# Antibody Fv mutants against a bacterial tyrosine phosphatase domain protein

The starting design was an antibody Fv set against a bacterial protein containing a tyrosine-specific protein phosphatase domain.

Target: MIRIPDTRLHVGGKVDAELRHDDAWAVVNTAKTVHCEIMGWGNRPPSDHPKYVELEDGQLLSFNWVDGAAYLFDFQDRGVERFTRALDFIDRWYPTKDILINCDQGQSRSPTVALLYLAKRLGTLPDTSFAHARESFQVIYPPYAPKGIADFVSTSWNEIR

Starting design: VH: QVQLVQSGAEVKKPGASVKVSCKASGYNFIDLNLNWVRQATGQGLEWMGGMIIEAGWTGYAQKFQGRVTMTTNTAISTAYMELSSLRSEDTAVYYCVRLRLSIGGRGNLIFLDPWGQGTLVTVSS VL: QSVLTQPPSASGTPGQRVTISCSGSSSNIGRSGVSWYQQLPGTAPKLLIYSNNRRASGVPDRFSGSKSGTSASLAIGGLQSEDEADYYCAAVDFSGTPTWVFGGGTRLTVL

In silico complex, binder last:
Amino acid sequence: MIRIPDTRLHVGGKVDAELRHDDAWAVVNTAKTVHCEIMGWGNRPPSDHPKYVELEDGQLLSFNWVDGAAYLFDFQDRGVERFTRALDFIDRWYPTKDILINCDQGQSRSPTVALLYLAKRLGTLPDTSFAHARESFQVIYPPYAPKGIADFVSTSWNEIR
Amino acid sequence: QVQLVQSGAEVKKPGASVKVSCKASGYNFIDLNLNWVRQATGQGLEWMGGMIIEAGWTGYAQKFQGRVTMTTNTAISTAYMELSSLRSEDTAVYYCVRLRLSIGGRGNLIFLDPWGQGTLVTVSS
Amino acid sequence: QSVLTQPPSASGTPGQRVTISCSGSSSNIGRSGVSWYQQLPGTAPKLLIYSNNRRASGVPDRFSGSKSGTSASLAIGGLQSEDEADYYCAAVDFSGTPTWVFGGGTRLTVL
Repeated sequence: MIRIPDTRLHVGGKVDAELRHDDAWAVVNTAKTVHCEIMGWGNRPPSDHPKYVELEDGQLLSFNWVDGAAYLFDFQDRGVERFTRALDFIDRWYPTKDILINCDQGQSRSPTVALLYLAKRLGTLPDTSFAHARESFQVIYPPYAPKGIADFVSTSWNEIR
Repeated sequence: QVQLVQSGAEVKKPGASVKVSCKASGYNFIDLNLNWVRQATGQGLEWMGGMIIEAGWTGYAQKFQGRVTMTTNTAISTAYMELSSLRSEDTAVYYCVRLRLSIGGRGNLIFLDPWGQGTLVTVSS
Repeated sequence: QSVLTQPPSASGTPGQRVTISCSGSSSNIGRSGVSWYQQLPGTAPKLLIYSNNRRASGVPDRFSGSKSGTSASLAIGGLQSEDEADYYCAAVDFSGTPTWVFGGGTRLTVL
């Protein structure tokens, strides 16, 4: 787990989320494997379930994102809405809780949400483009290695607020 | 208040190594992003490398790649910079410094604050 | 040679306004926030300005910073004898692996 300097924002993997269950933490899960574990689903999650893609329960927000091609982050044309929901959830808890954003390994999905929050809400990173924000983010989060999530966020940069 | 307190001055011969310590207080050590910057006598500032303590990540300036190693002892909130194969041109004051982010700015808001008091390393034969 | 270019010296008399320039490139000042550091004789650098124009805590408002394109400037108004120091600009260079780069420093003399 890495704490983003001068913030309450932390980025990590699955193991970090497993250790942060108490009231002091608000958690954004960005990994399908963890989402399925939360829901109690095995290898065949029910794709028609109302919480198939996302769940919010108190201080937990969970997405079923797969670290693959860009279109996977835009299921039902609601990608921008879901990223915006993640930022709004972080805003709600940021004043009083420590925030963990996790995926499986903390290298692609979860750090991209952190990058968005820093650029769009805290104003610490450039809001001119994903490419500009990523340059600065790479200095503070060297493990950053995004896949298709970067393509989606880059093309949707001005629509995510 | 965050404080960075460094080890005392060192005198070394060419070919030796030096290990400078930087003890942090008033702050959770594992949350620090620490950097090392040196200043040769009568010259400007030169970045040597940086560390993210919790993740164990280090990045070194190309000039020092292969001669510099940055490590930590988290039990005593202390970071170390070791420079090997010392030359006379390595005579400098060595600083540890914290990387910060500014809130509410207009983009790329990374800066260095606070600085340790500095450690003079003299390399002479 | 320093990556960022500063005049090696500057001077002024008490009460005057002095400006120190810092010239870089599109790979550093053009893409990075600029910070300014004051170094009094025998001491560590102290942060004055970050994010181009923001004063650090406890820095008098007679210190101000600005940035335009690939150049930055530190202005000191109402010059005082205690302002006699070395001044450095800094930025991150993004032409390769991100690297901190500094100006060569400006020695300010108060006459």

Its heavy chain (HC) lay across the target's N-terminal loop, with CDR-H3 reaching the L122–P126 loop and the E135–I140 helix. The light chain (LC) also met that helix. Numbering is sequential along each chain. All structures and binding effects were model predictions, and experiments might disagree.

## HC G107W and LC R31N

The first mutant combined G to W at HC position 107 with R to N at LC position 31. The glycine had skirted target G123–P126, and the arginine had formed a salt bridge with target E135.

The pair was predicted to yield a far looser binder. No reliable pose emerged, so neither added bulk nor lost charge could be singled out.

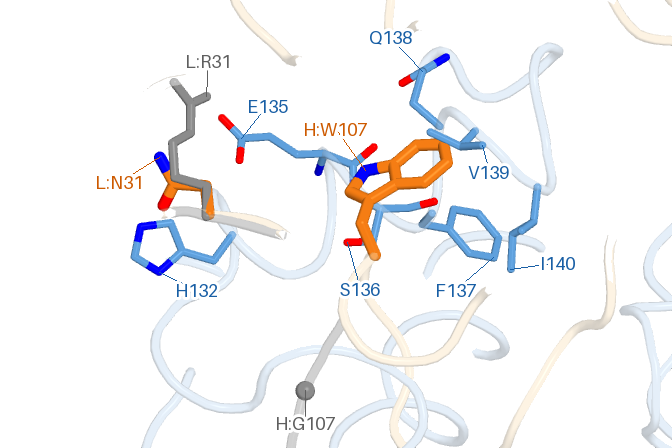
HC G107W and LC R31N overlaid on the earlier pose near target H132 and E135–I140, with old side chains gray, new ones orange and target residues blue. Each close-up shows one of several predicted models, with close polar atoms joined by dashes; the description keeps to bonds found in a majority of the models.

## HC R100K

R to K at HC position 100 replaced an arginine packed against and salt-bridged to target D6.

The mutant was predicted to bind much like the incumbent, the best design so far, and was not kept. Lysine only grazed D6, suggesting the bridge was dispensable.

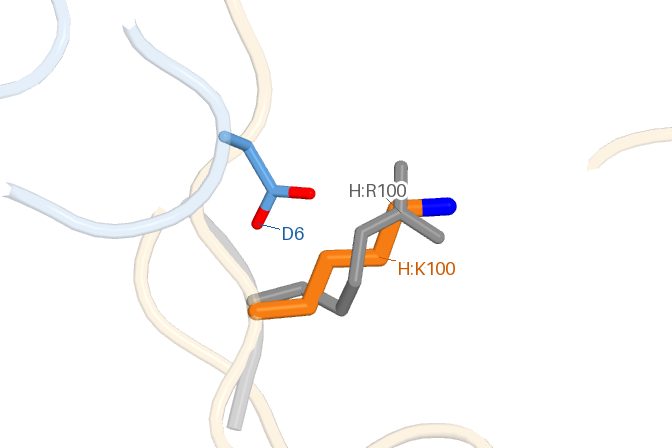
HC R100K beside target D6.

## HC W57F and LC F94K

W to F at HC position 57 accompanied F to K at LC position 94. The tryptophan had brushed target P143, while the phenylalanine had rested on target E135 and V139.

Predicted binding was greatly weakened, and no dependable pose formed. A charge beside nonpolar V139 may have been costly, but neither mutation was isolated.

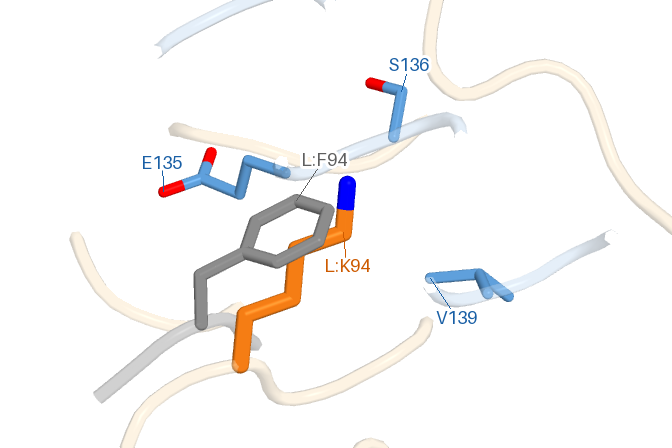
LC F94K with target E135, S136 and V139.

## HC R100S

R to S at HC position 100 removed the arginine paired with target D6.

This was predicted to yield a tighter binder and became the incumbent. Serine hardly reached D6, and HC G107 gained a backbone hydrogen bond to target L125. Lysine had done both too, so the contacts did not explain the advantage; a small residue perhaps let the loop settle.

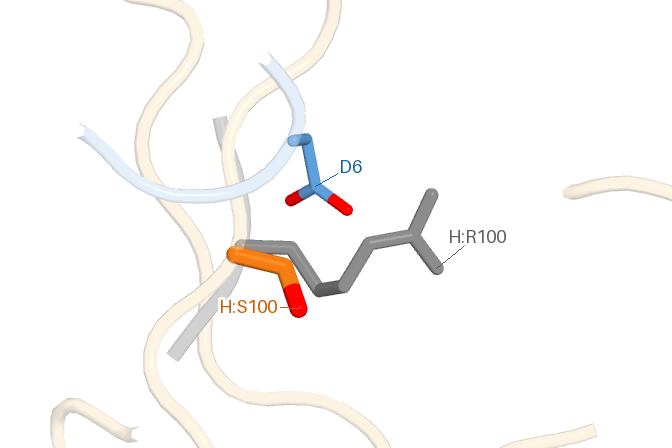
HC R100S beside target D6.

## HC D31W and G107L

The mutations were D to W at HC position 31 and G to L at HC position 107. The aspartate had salt-bridged target R3, and the glycine had made backbone hydrogen bonds with target G123 and L125.

The mutant was expected to bind much more loosely. Tryptophan lay against R3 without pairing its charge. The position 107 bonds vanished, as did HC L109's bond to target T124, suggesting a displaced loop.

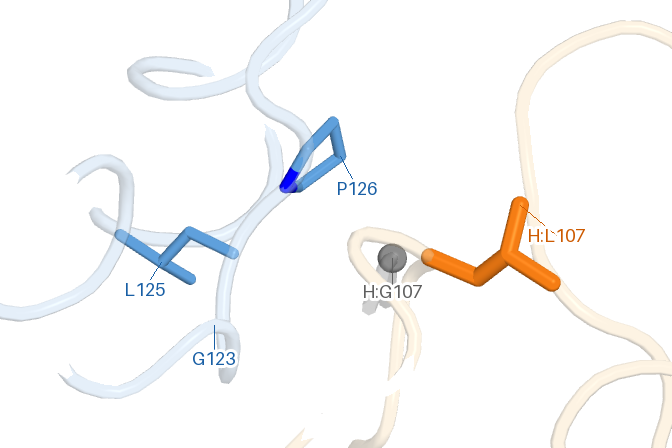
HC G107L with target G123, L125 and P126.

## HC W57F and G107F

W to F at HC position 57, which in the incumbent lay on target P142 and P143, joined G to F at HC position 107, the backbone partner of target G123 and L125.

The computed call was a large loss. HC F57 kept both proline contacts, whereas HC F107 lost its hydrogen bonds. Every bulky replacement at 107 had fared badly, suggesting a need for glycine, though none was tested alone.

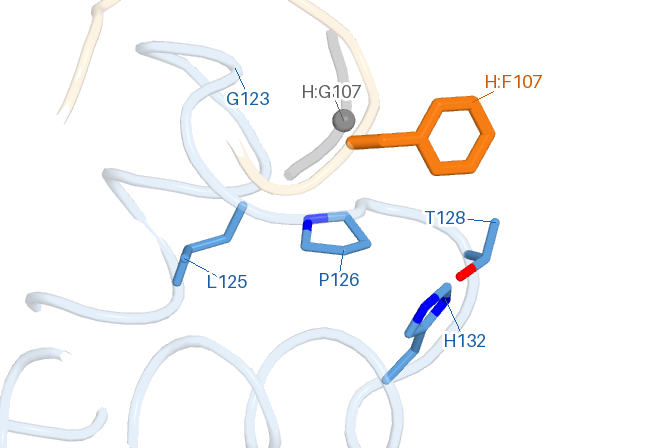
HC G107F near target G123, L125 and P126.

## HC R98H

R to H at HC position 98 changed the remaining salt-bridge partner of target D6.

The mutation was predicted to yield a looser binder. Histidine, shorter and mostly neutral, scarcely met D6. A new hydrogen bond from HC Y27 to that residue's backbone apparently could not replace the charge pair.

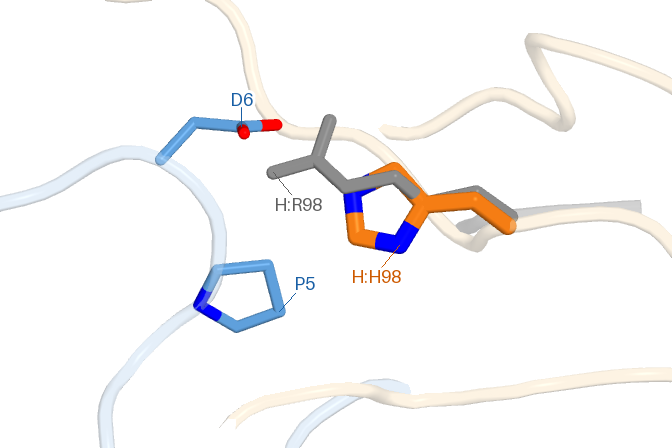
HC R98H with target P5 and D6.

## LC V92M and F94Y

V to M at LC position 92 came with F to Y at LC position 94. The valine had grazed target V139; the phenylalanine had covered it and target E135.

Modelled binding was far looser. Methionine took up V139, leaving tyrosine only E135, while HC G107 and N108 lost hydrogen bonds to target L125 and S136. Extra LC bulk may have shifted CDR-H3.

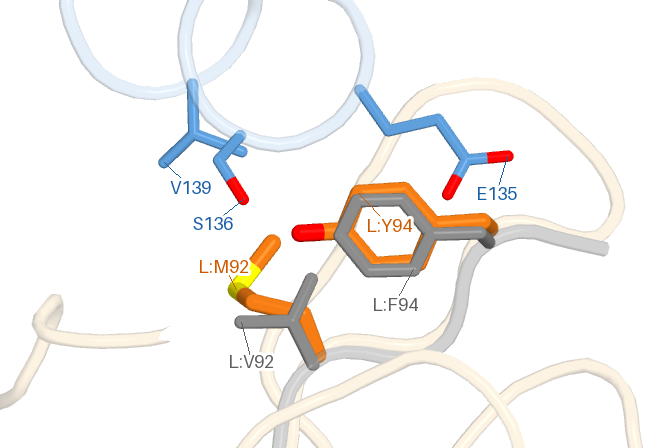
LC V92M and F94Y with target E135, S136 and V139.

## HC E54Q and G105R

E to Q at HC position 54, against target M1, was paired with G to R at HC position 105, at the edge of target L122 and G123.

Predicted binding was essentially unchanged, and the incumbent stayed. Glutamine kept the M1 contact, and arginine found no firm partner.

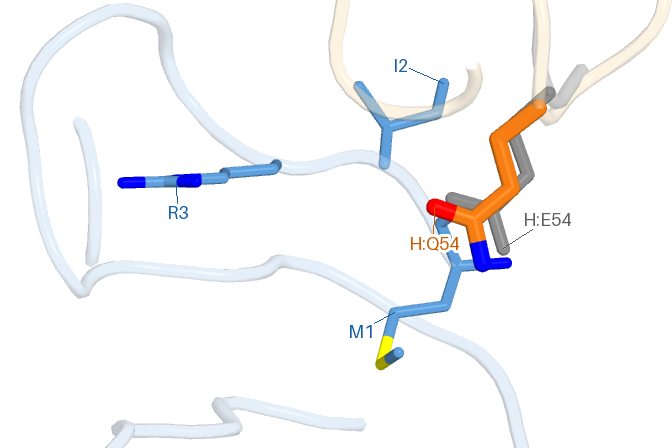
HC E54Q with target M1, I2 and R3.

## HC L99N and L101I

This mutant carried L to N at HC position 99 and L to I at HC position 101. The first leucine had lightly touched target P5 and V139. The second had nestled against target P5 and I140 and hydrogen-bonded to target D6 through backbone.

The prediction was a much looser binder with no trustworthy pose. Polarity or altered branching could have disrupted this hydrophobic patch.

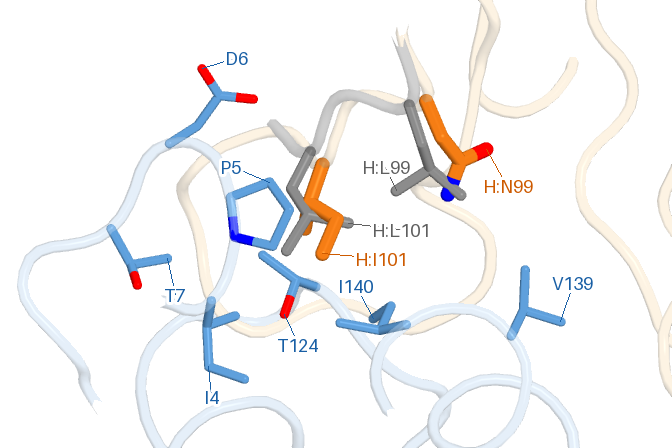
HC L99N and L101I overlaid on the earlier pose near target P5, D6, V139 and I140.

## HC N33Y and E54Q

N to Y at HC position 33 joined E to Q at HC position 54. The asparagine had barely reached target P5, V139 and I140; the glutamate had leaned on target M1.

The mutant was predicted to bind more tightly and became the incumbent. Tyrosine packed against target I2, P5 and I140 and hydrogen-bonded to the I140 backbone, while glutamine bonded to the M1 backbone. Filling this space probably helped, though credit belonged to the pair.

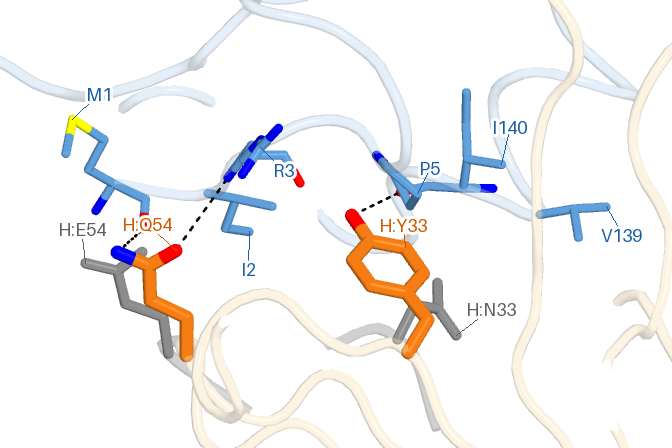
HC N33Y and E54Q with target M1, I2, P5 and I140.

## HC D31E and L109G

D to E at HC position 31 altered the salt-bridge partner of target R3. L to G at HC position 109 trimmed a residue that met target T124 through packing and a backbone hydrogen bond.

Computed binding improved, and both mutations were carried forward. The bridge and hydrogen bond survived, HC G107 traded target L125 for G123, and LC F94 reached target S136. A longer acid or a more flexible loop may have eased the fit.

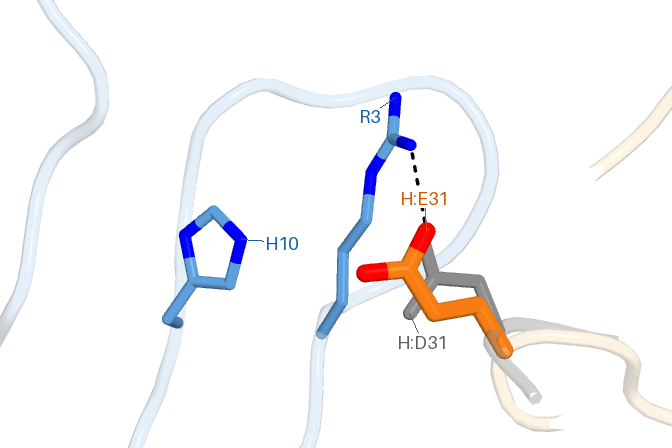
HC D31E with target R3 and H10.

## LC F94L

F to L at LC position 94 replaced the ring lying on target E135, S136 and V139.

The predicted binder was about equivalent to the incumbent and was not kept. Leucine held only E135, while LC P98 picked up target Q138. An aromatic ring appeared unnecessary.

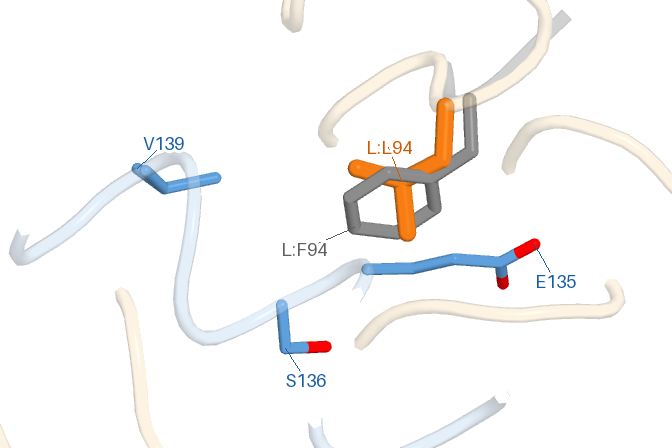
LC F94L with target E135, S136 and V139.

## HC Y33Q

Y to Q at HC position 33 exchanged the tyrosine that contacted target I2, P5 and I140.

The mutant was expected to bind about as well as the incumbent, which stayed. Glutamine lost I2 but retained the other packing and the I140 backbone bond. Reach and hydrogen bonding seemed to matter more than the ring.

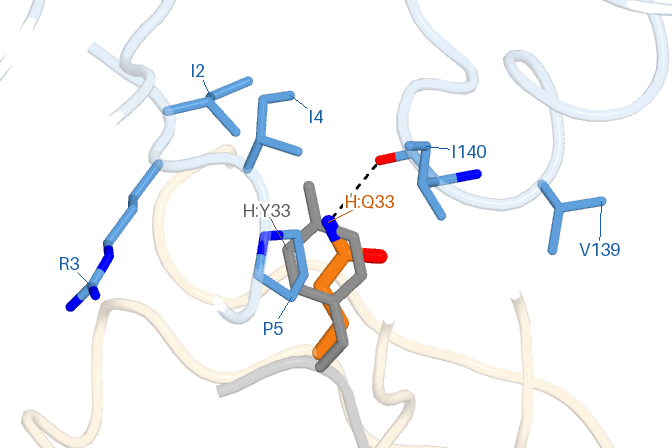
HC Y33Q with target I2, P5 and I140.

## HC I52T

I to T at HC position 52 changed a residue resting on target P142.

Predicted binding weakened. Threonine still met P142, but HC Y33 left target I2 and P5 and moved its hydrogen bond from target I140 to V139. The larger, nonpolar isoleucine may have braced the tyrosine.

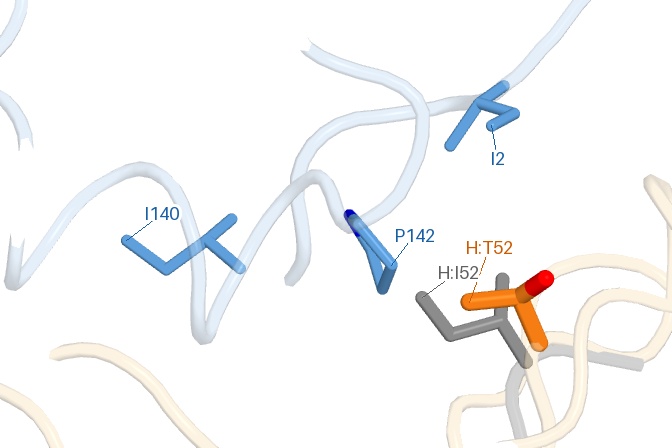
HC I52T with target I2, I140 and P142.

## HC S100N and G104Y

S to N at HC position 100 accompanied G to Y at HC position 104. The serine had grazed target D6, and the glycine had made a backbone hydrogen bond with target L122.

The pair was predicted to yield a looser binder. Asparagine still only grazed D6, and tyrosine found no stable contact. HC L101 left target I140 and HC S102 lost its bond to target T124, suggesting a distorted loop.

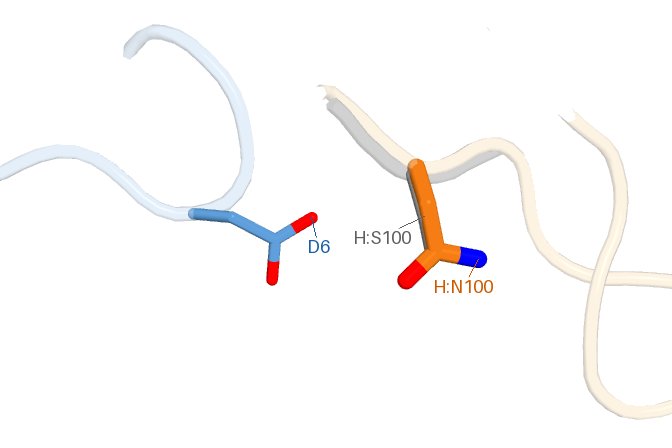
HC S100N beside target D6.

## The resulting design

The best design carried HC D31E, N33Y, E54Q, R100S and L109G, with the LC unchanged. It was predicted to bind far better than the start, through a confidently modelled interface.

Final design: VH: QVQLVQSGAEVKKPGASVKVSCKASGYNFIELYLNWVRQATGQGLEWMGGMIIQAGWTGYAQKFQGRVTMTTNTAISTAYMELSSLRSEDTAVYYCVRLSLSIGGRGNGIFLDPWGQGTLVTVSS VL: QSVLTQPPSASGTPGQRVTISCSGSSSNIGRSGVSWYQQLPGTAPKLLIYSNNRRASGVPDRFSGSKSGTSASLAIGGLQSEDEADYYCAAVDFSGTPTWVFGGGTRLTVL

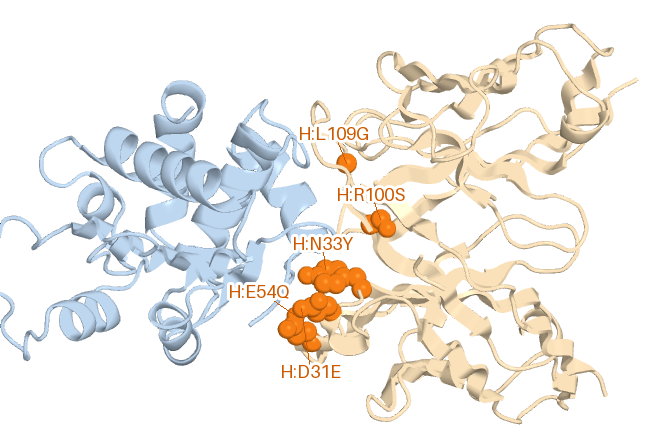
The final complex, with the target pale blue, the binder pale orange and side chains differing from the start as orange spheres.

## What the target wanted

The predictions favored an acid at HC 31 for target R3 and arginine at HC 98 for target D6, with small serine at HC 100 rather than another cation. Around target I2, P5, V139, I140 and P142, they favored nonpolar HC I52, L101 and I110, plus tyrosine or glutamine at HC 33 to reach the I140 backbone. HC Q54 bonded to the N-terminal backbone.

The target's L122–T124 stretch was held largely through backbone, suiting glycines at HC 104, 107 and 109. On the helix, LC R31 paired with target E135, and LC 94 accepted phenylalanine or leucine.

The predictions argued against histidine at HC 98 and threonine at HC 52. On evidence from paired mutations only, they also disfavored bulk at HC 104 or 107, disturbing HC L99 and L101, removing the charges at HC 31 or LC 31, and lysine or tyrosine at LC 94.